The target was a Sel1 repeat family protein from Saccharospirillaceae, with the sequence: MTAVMFAVLNWVFHRRWLTRYRWVHDRLMRGFRRLADRGDANAQELYGFLLLHKGTDSGARATGANYLAKVAGVSRPKAAWQMYQLYRDGLTPGFAASDEKAEHYLQLAARGGHPLAEQAMAEQVSQG

The starting binder was an antibody Fv, numbered sequentially along each chain: VH: QITLKESGPTLVKPTQTLTLTCTFSGFSLSIGNVEVSWIRQPPGKALEWLASINRNDNKYYNPSLKSRLTVTKDTSKNQVVLTMTNMDPVDTATYYCARAGIGVYQYWGQGTLVTVSS VL: DIQMTQSPSSLSTSVGDRVTITCRASQDIGDDLAWYQQKPGKAPKLLIYDADTLLSGVASRFSGSGSGTDFTFTISSLQPEDVATYFCQQYDKYPWTFGQGTKLEIK

The two are predicted to dock like this:
């Protein structure tokens, strides 16, 4: 059920002639949030990225980061890369800089084949 | 450091079966979420994706060529093997093996030109 | 299958000029588009993925933009070493497909 609901919402999301209307956009955001809160991993990833990148307040960006943290891993290397950046930079509330957590997510992203993560891991080995 | 290298015959006669081996290092198909793929390029033409294989032994084939293609792996030797049956002169191309993580190919072998002629 | 159509097929321009190459997908592929540079006799080199993300070590004069079906690759100021063929690739849905390429030359 949630997978079908995500597919429908995602289809509408990629239709710019629909999403330019505020009421469509608002319903999409509520739908993604509801699915993300129910544990749909695709919704958590998509809505997490939307909040993190579109958020104009720190609470929205922190909420987005929390969604991404739930799904980041080898199977979702883009989310893992984002979590690496968050813990590397320490600029997001609730995600203070941490070398340990940053290294953890870098390894997950690289194992998942993320191009920038693989480059960063290769650079670490050559300097060690 | 991640490297890939193609090996196999450079000249094949029509109707023969081509077998190419990709030998790689710096990663393993037994861990991670990556795939090794075969991609070819006829001289002066676009790249054409042929087949992919991942750690779970999931195999993906270009539908237009599926009946002629088989991809296998030997994780103990870090090798991926492509077999392509019933070769024809139009199959003359440079054959690459390449590694993808999110569908993009950051690491490529240098390629091997396979010429199909009598 | 998702068809990728590049434009132009070839381009000859001067050092320092701005270069623009477009790639159009036959259906919405979101941001799942990569740009490659290929010099004669060499394997393609990945420059950009996810439509606009540069790999580390790629010169900042290269950029990408777009989403959905229409994508643009830009070289802000052409350098002599940029002579190559450039390809787009979609990775939204198997089979992975490539554009036919744009051959870039300096006149």
């Amino acid at each position: 059920m949630t997978a079908v609901m995500f597919a429908v919402l995602n289809w509408v999301f990629h239709r710019r002639w629909l999403t330019r209307y505020r009421w469509v956009h608002d319903r999409l955001m509520r739908g993604f949030r509801r699915l993300a809160d129910r544990g749909d991993a695709n919704a958590q990833e998509l809505y997490g990225f939307l909040l993190l990148h579109k958020g104009t307040d720190s609470g929205a960006r922190a909420t987005g980061a929390n969604y991404l943290a739930k799904v980041a891993g080898v199977s979702r290397p883009k989310a893992a890369w984002q979590m690496y950046q968050l813990y590397r930079d320490g600029l997001t509330p609730g995600f203070a800089a941490s070398d340990e957590k940053a290294e953890h997510y870098l390894q997950l992203a690289a194992r998942g084949g993320h191009p920038l993560a693989e480059q960063a891991m290769a650079e670490q080995v050559s300097q060690g | 450091q991640i490297t890939l290298k193609e090996s196999g015959p450079t000249l094949v006669k029509p109707t023969q079966t081509l077998t190419l081996t990709c030998t790689f290092s710096g990663f393993s198909l037994s861990i991670g979420n990556v795939e090794v793929s075969w991609i070819r390029q006829p001289p002066g033409k676009a790249l054409e994706w042929l087949a992919s294989i991942n750690r779970n032994d999931n195999k993906y084939y270009n539908p237009s060529l599926k009946s002629r293609l088989t991809v296998t792996k030997d994780t103990s030797k870090n090798q991926v093997v492509l077999t392509m049956t019933n070769m024809d002169p139009v199959d003359t191309a440079t054959y690459y093996c390449a590694r993808a993580g999110i569908g993009v190919y950051q690491y490529w072998g240098q390629g091997t030109l396979v010429t199909v002629s009598s | 299958d998702i068809q990728m159509t590049q434009s132009p097929s070839s381009l000859s321009t001067s050092v320092g000029d701005r270069v623009t190459i477009t790639c159009r997908a036959s259906q919405d592929i979101g941001d799942d588009l990569a740009w490659y540079q290929q010099k004669p006799g060499k394997a393609p080199k990945l420059l950009i993925y996810d439509a606009d993300t540069l790999l580390s070590g790629v010169a900042s004069r290269f950029s990408g933009s777009g989403s959905g079906t229409d994508f643009t690759f830009t070289i802000s100021s052409l350098q002599p070493e940029d002579v190559a063929t450039y390809f787009c690739q979609q990775y939204d849905k198997y089979p992975w497909t490539f554009g036919q390429g744009t051959k870039l030359e300096i006149k």

All complexes described here were modelled, and all binding outcomes are predictions rather than measurements.

In the first round, judged against the starting design, VH I102M with VL D32E conferred improved predicted binding. In CDR-H3, Ile102 had rested on target Pro115, whereas the longer, flexible methionine reached target Pro77, Lys78 and His114. VH Asn33 also gained contact with target Gly112. In CDR-L1, the glutamate lost the salt bridge that Asp32 had made with target Lys78. Methionine therefore seemed the likelier source of the gain, although the mutations were not separated. Both entered the baseline, the best design so far.

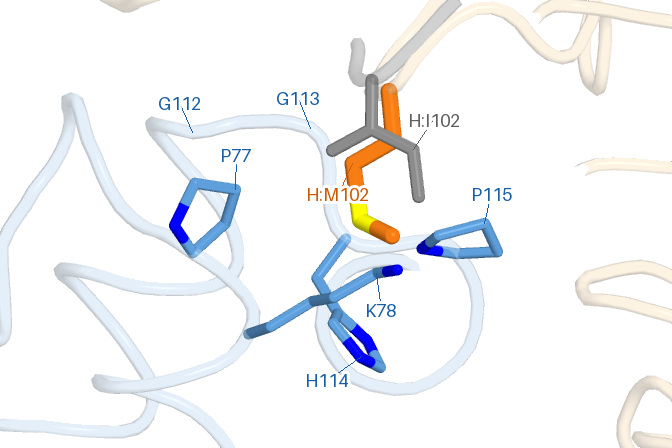
VH I102M is shown with target Pro77, Lys78, His114 and Pro115, with the old side chain gray, the new one orange and target residues blue. Throughout, dashed lines are the polar contacts of just the one model drawn; a bond that most other predictions lack is treated as absent in the text.

Carrying VL L55I/S56P, the binder was severely impaired in predicted binding relative to the baseline. In CDR-L2, Leu55 had packed against target Gln119, and the Ser56 backbone had hydrogen-bonded to it. The variant could not be placed reliably on the target. Proline restricts the backbone and lacks an amide hydrogen, so it may have disrupted that bond, but the isoleucine could also have contributed.

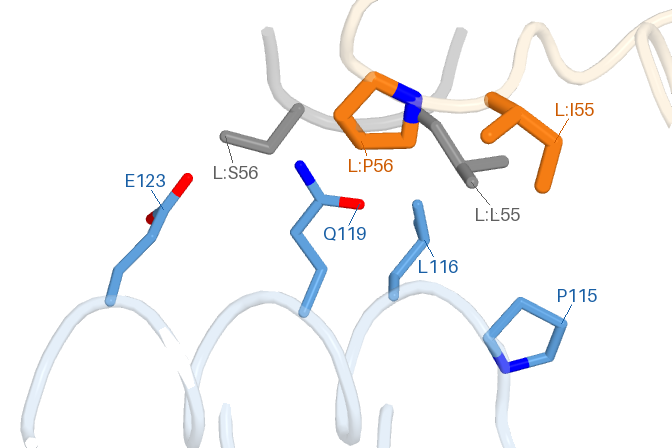
VL L55I/S56P is shown with target Pro115, Leu116, Gln119 and Glu123.

In silico, VH G32Y raised affinity for the target markedly. The CDR-H1 glycine had only grazed target Val74 and Arg111, while tyrosine lay against Ala110 and Arg111, its ring plausibly covering surface that glycine left bare. Elsewhere, VH Met102 gained contact with target Pro115, VH Gln106 hydrogen-bonded to that proline's backbone, and VL Ser56 packed against target Gln119. This variant became the baseline.

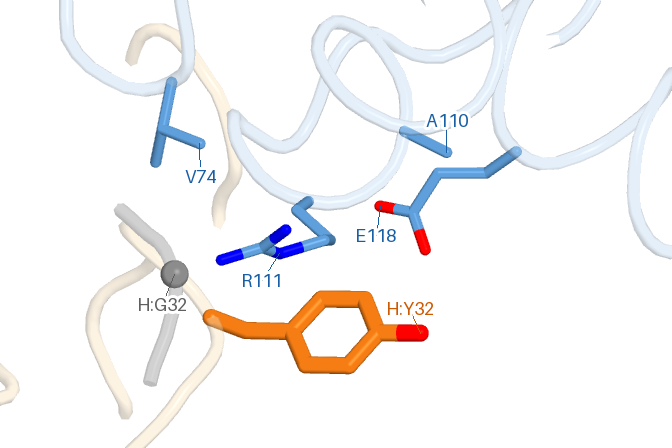
VH G32Y is shown with target Val74, Ala110 and Arg111.

Within the binder, VH Y32S/E35A with VL E32D greatly decreased predicted affinity. The small serine lost target Ala110 and scarcely reached Arg111, and the newly acquired packing by VH Met102 and VL Ser56 disappeared. Neither VH position 35 nor VL position 32 engaged the target steadily before or after, which pointed to removal of the tyrosine ring as the probable cause.

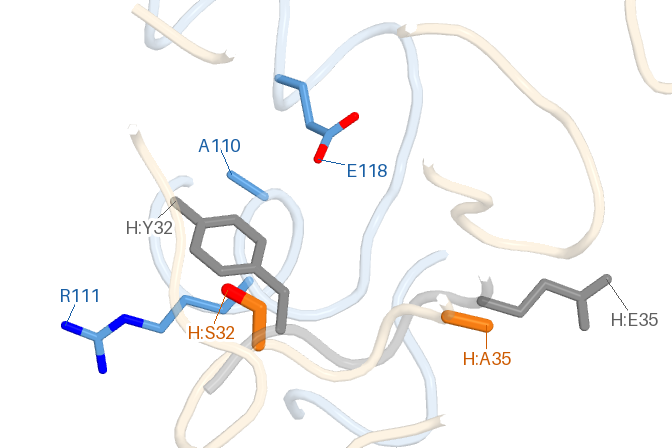
VH Y32S/E35A is shown with target Ala110, Arg111 and Glu118.

Next, VH Y32I/M102I with VL E32D was examined, and predicted binding was diminished. VH Ile32 retained target Arg111 but not Ala110, VH Ile102 lost target His114, and VH Gln106 lost its hydrogen bond. VL Asp32 recovered its salt bridge to target Lys78, and VL Asp28 met target His14, but these gains apparently did not offset the shorter reach of the branched isoleucines.

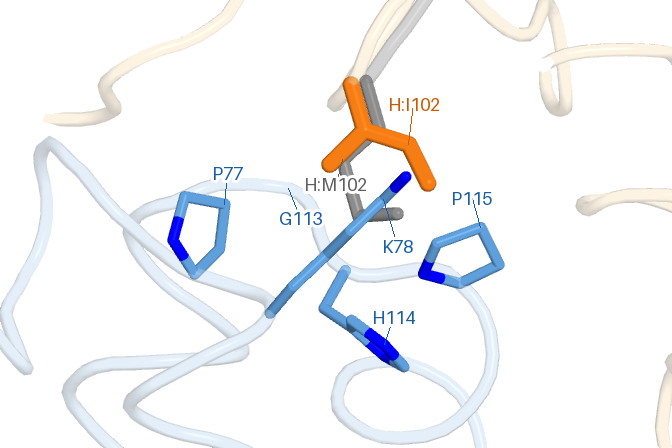
VH M102I is shown with target Pro77, Lys78, His114 and Pro115.

For VH N33S/R99Y, the computed result was a large loss of binding relative to the baseline. Asn33 in CDR-H1 had packed against target Val74 and hydrogen-bonded to the backbones of Val74 and Arg111, while Arg99 in CDR-H3 had formed a salt bridge with target Glu118. No dependable model of the complex emerged. Serine's shorter reach and tyrosine's lack of positive charge were both plausible causes.

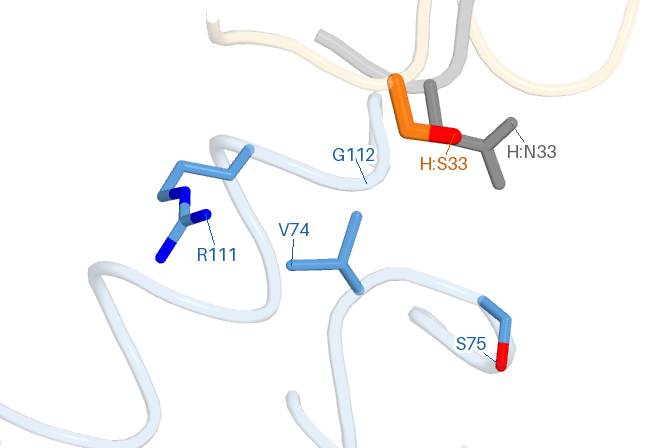
VH N33S is shown with target Val74, Ser75, Arg111 and Gly112.

Judged against the baseline, VH Q106I with VL D28Y/Y49F conferred essentially no change in predicted binding. VH Ile106 still touched target Pro115, but its nonpolar side chain could not hydrogen-bond, and VH Met102 lost contact with the proline. Meanwhile, VL Tyr28 settled against target His14, and the framework residue VL Phe49 added target His114 to Pro115 and Leu116. Gains and losses may have cancelled, and the baseline was retained.

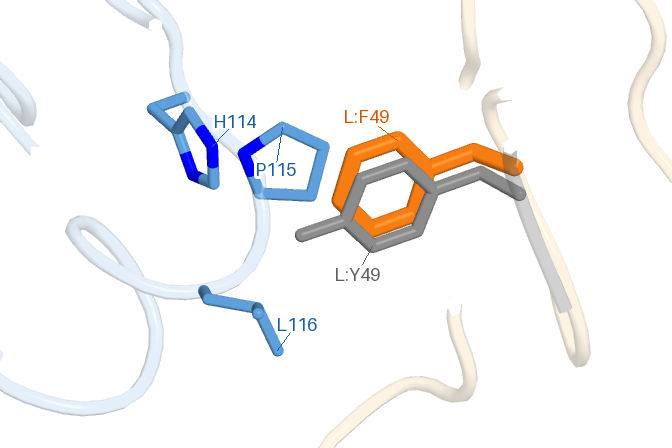
VL Y49F is shown with target His114, Pro115 and Leu116.

Carrying VH R99S, the binder was predicted to be strongly impaired. Short, neutral serine could not replace the arginine's salt bridge to target Glu118, and the binding orientation became uncertain. This single mutation isolated the importance of Arg99 and suggested that the charge pair anchored the interface.

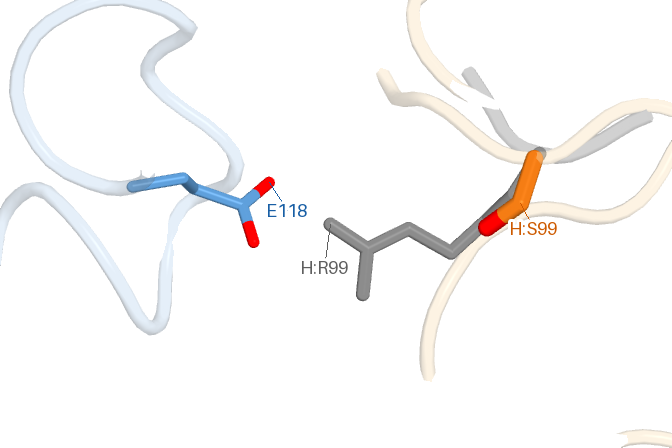
VH R99S, laid onto the earlier design's pose, is shown with target Glu118.

In silico, VL Y49I did not appreciably alter affinity. Isoleucine kept target Pro115 but gave up Leu116, while the VH Met102 contact and VH Gln106 hydrogen bond to Pro115 were lost. In apparent compensation, VH Val104 met that proline, and VL Asp31 and Glu32 formed salt bridges with target Lys78. The baseline stayed as it was.

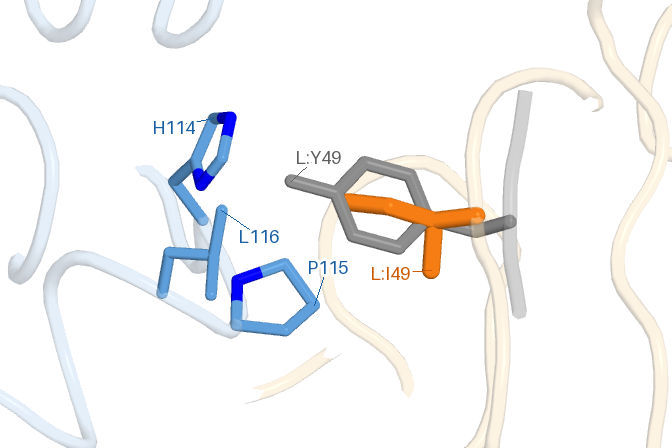
VL Y49I is shown with target His114, Pro115 and Leu116.

The combination of VH M102Y with VL D50Y/S56Q sharply decreased predicted affinity. VH Met102 had lain across target Pro77, Lys78, His114 and Pro115, VL Asp50 had paired with target Lys78, and VL Ser56 had held target Gln119. Crowding by the rigid rings or removal of the negative charge might have been responsible, but without a trustworthy pose or separate variants the cause remained open.

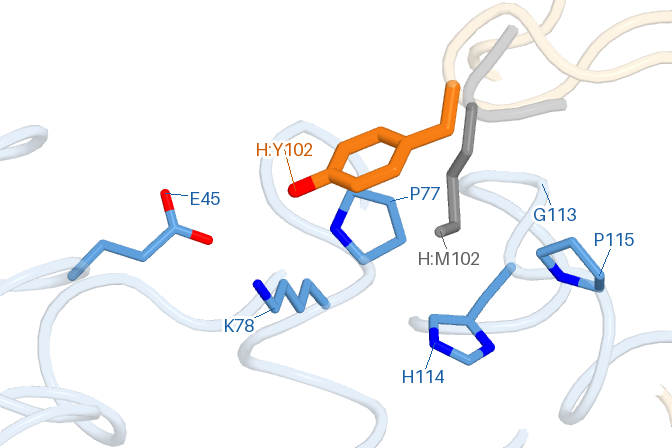
VH M102Y is shown with target Pro77, Lys78, His114 and Pro115.

When VL Y49L was examined, predicted binding was essentially unaffected. Like isoleucine, leucine retained target Pro115 and lost Leu116, and here the framework residue VL Leu46 also reached the proline. An aliphatic side chain thus seemed sufficient at position 49, although the mutation was not adopted.

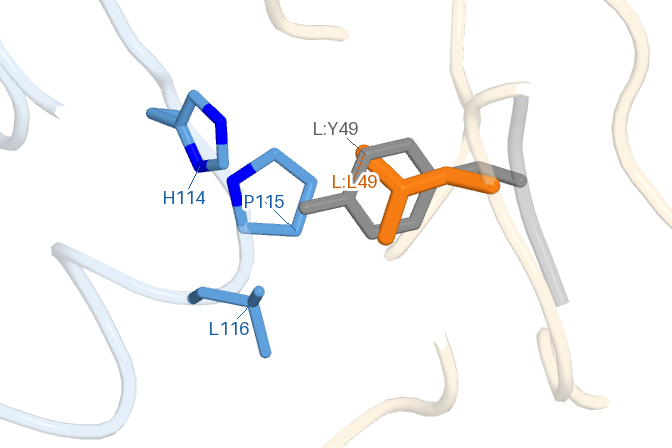
VL Y49L is shown with target His114, Pro115 and Leu116.

For VL L55H/S56K, the result was a large predicted loss relative to the baseline. Both original residues had packed against target Gln119, with Ser56 adding its backbone hydrogen bond, and the variant yielded no well-defined complex. A more polar histidine and a long, charged lysine may have fitted poorly around the glutamine, though their effects could not be separated.

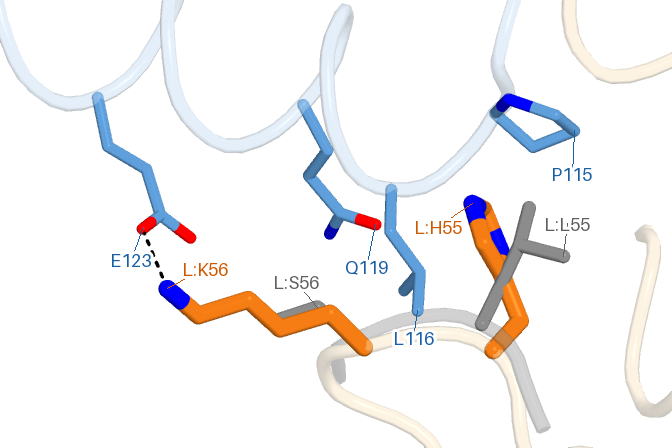
VL L55H/S56K is shown with target Pro115, Leu116, Gln119 and Glu123.

Judged against the baseline, VH Y107H conferred no clear change in modelled binding. Either ring at this CDR-H3 position only brushed target Glu118, consistent with a peripheral role. The hydrogen bond from VH Gln106 to target Pro115 disappeared without evident cost. The mutation was not carried forward.

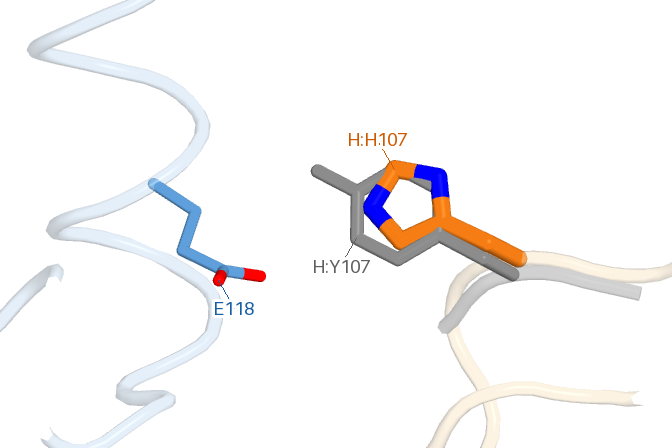
VH Y107H is shown with target Glu118.

Carrying VH Y32H/R55L with VL Y49N, the binder was greatly impaired in predicted binding. VH His32 held target Arg111 but not Ala110, and Leu55 in CDR-H2 lost the arginine's marginal contact with target Val74. VL Asn49 no longer engaged target Pro115 or Leu116, and the proline also lost its VH Met102 contact and VH Gln106 hydrogen bond. Smaller, more polar residues probably covered these nonpolar patches less well, but no single mutation could be blamed.

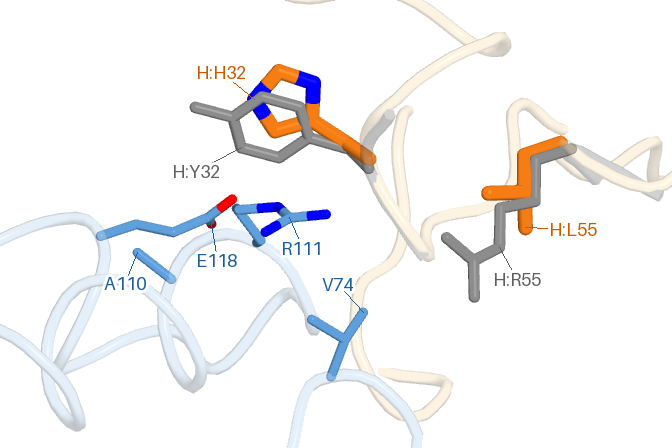
VH Y32H/R55L is shown with target Val74, Ala110 and Arg111.

In silico, VH Q106F lowered affinity substantially. Glutamine had both packed against target Pro115 and hydrogen-bonded to its backbone, whereas phenylalanine lay against target Gln119 instead. Since other variants had shed the hydrogen bond without penalty, the ring's bulk or the lost proline packing was the likelier explanation.

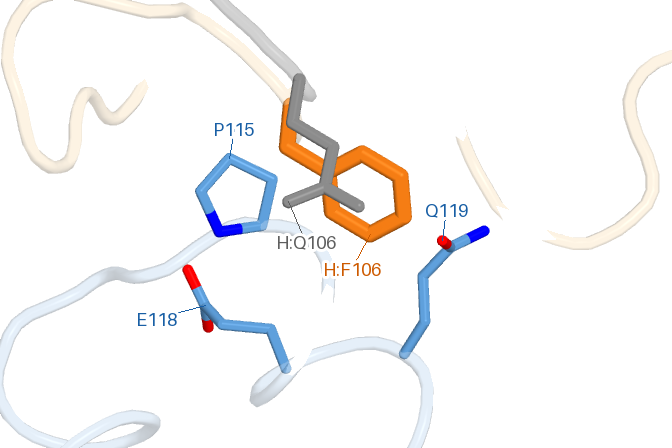
VH Q106F is shown with target Pro115, Glu118 and Gln119.

In the next round, VH L29F with VL Y49I/S56T increased predicted affinity. VL Thr56 preserved serine's packing and backbone hydrogen bond to target Gln119 and added another hydrogen bond, perhaps because branching oriented its hydroxyl. VL Ile49 again kept target Pro115 but not Leu116, VH Val104 replaced Met102 against the proline, and the VH Gln106 hydrogen bond was lost. VL Asp28 reached target His14, and VL Asp31 paired with target Lys78. VH position 29 made no persistent target contact with either side chain. As Y49I alone had been neutral, threonine was a plausible contributor, but an indirect effect of Phe29 could not be excluded. All three mutations were kept.

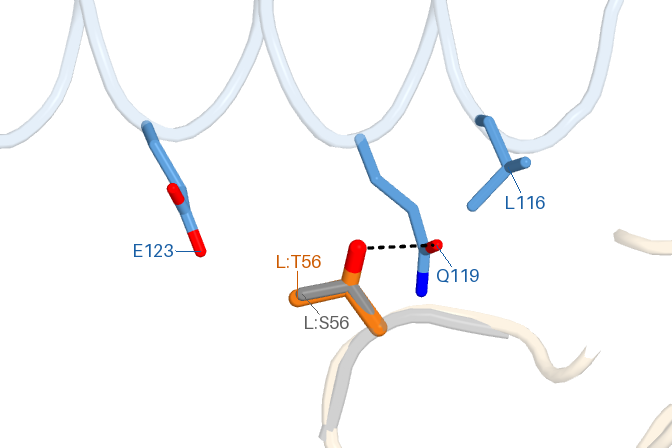
VL S56T is shown with target Leu116, Gln119 and Glu123.

The best design overall thus carried VH L29F/G32Y/I102M and VL D32E/Y49I/S56T. Its interface was modelled with confidence, and it was predicted to bind far better than the starting design. Its sequence was: VH: QITLKESGPTLVKPTQTLTLTCTFSGFSFSIYNVEVSWIRQPPGKALEWLASINRNDNKYYNPSLKSRLTVTKDTSKNQVVLTMTNMDPVDTATYYCARAGMGVYQYWGQGTLVTVSS VL: DIQMTQSPSSLSTSVGDRVTITCRASQDIGDELAWYQQKPGKAPKLLIIDADTLLTGVASRFSGSGSGTDFTFTISSLQPEDVATYFCQQYDKYPWTFGQGTKLEIK

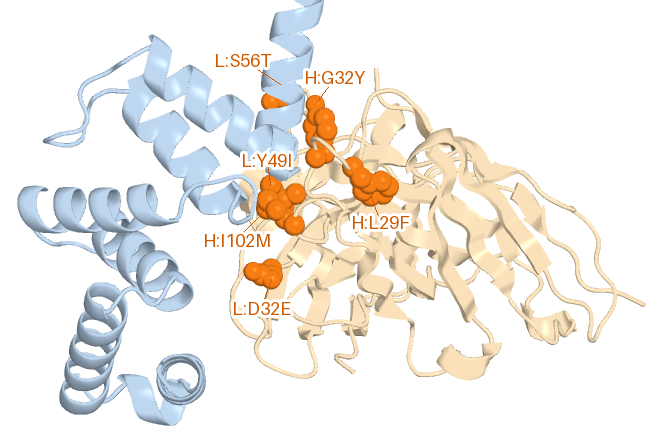
The final complex is shown with the target pale blue, the binder pale orange and the side chains that differ from the start as orange spheres.

Taken together, the predictions most clearly favored tyrosine at VH 32, covering target Ala110 and Arg111, and positively charged arginine at VH 99, opposite target Glu118. Combined mutations gave less direct support to VH Asn33 at target Val74, flexible methionine at VH 102 across target Pro77, Lys78 and His114, and VL Leu55 followed by a small hydroxyl residue at target Gln119. In the best design, the acidic VL Asp31, Glu32 and Asp50 all paired with target Lys78. Target Pro115 appeared to need close packing, supplied by an aromatic or aliphatic residue at VL 49 and a medium-sized one at VH 106. The predictions disfavored removing VH Arg99 or placing phenylalanine at VH 106, as well as combinations that shrank VH Tyr32, put asparagine at VL 49, introduced tyrosines at VH 102 and VL 50, or placed proline or a long side chain at VL 56.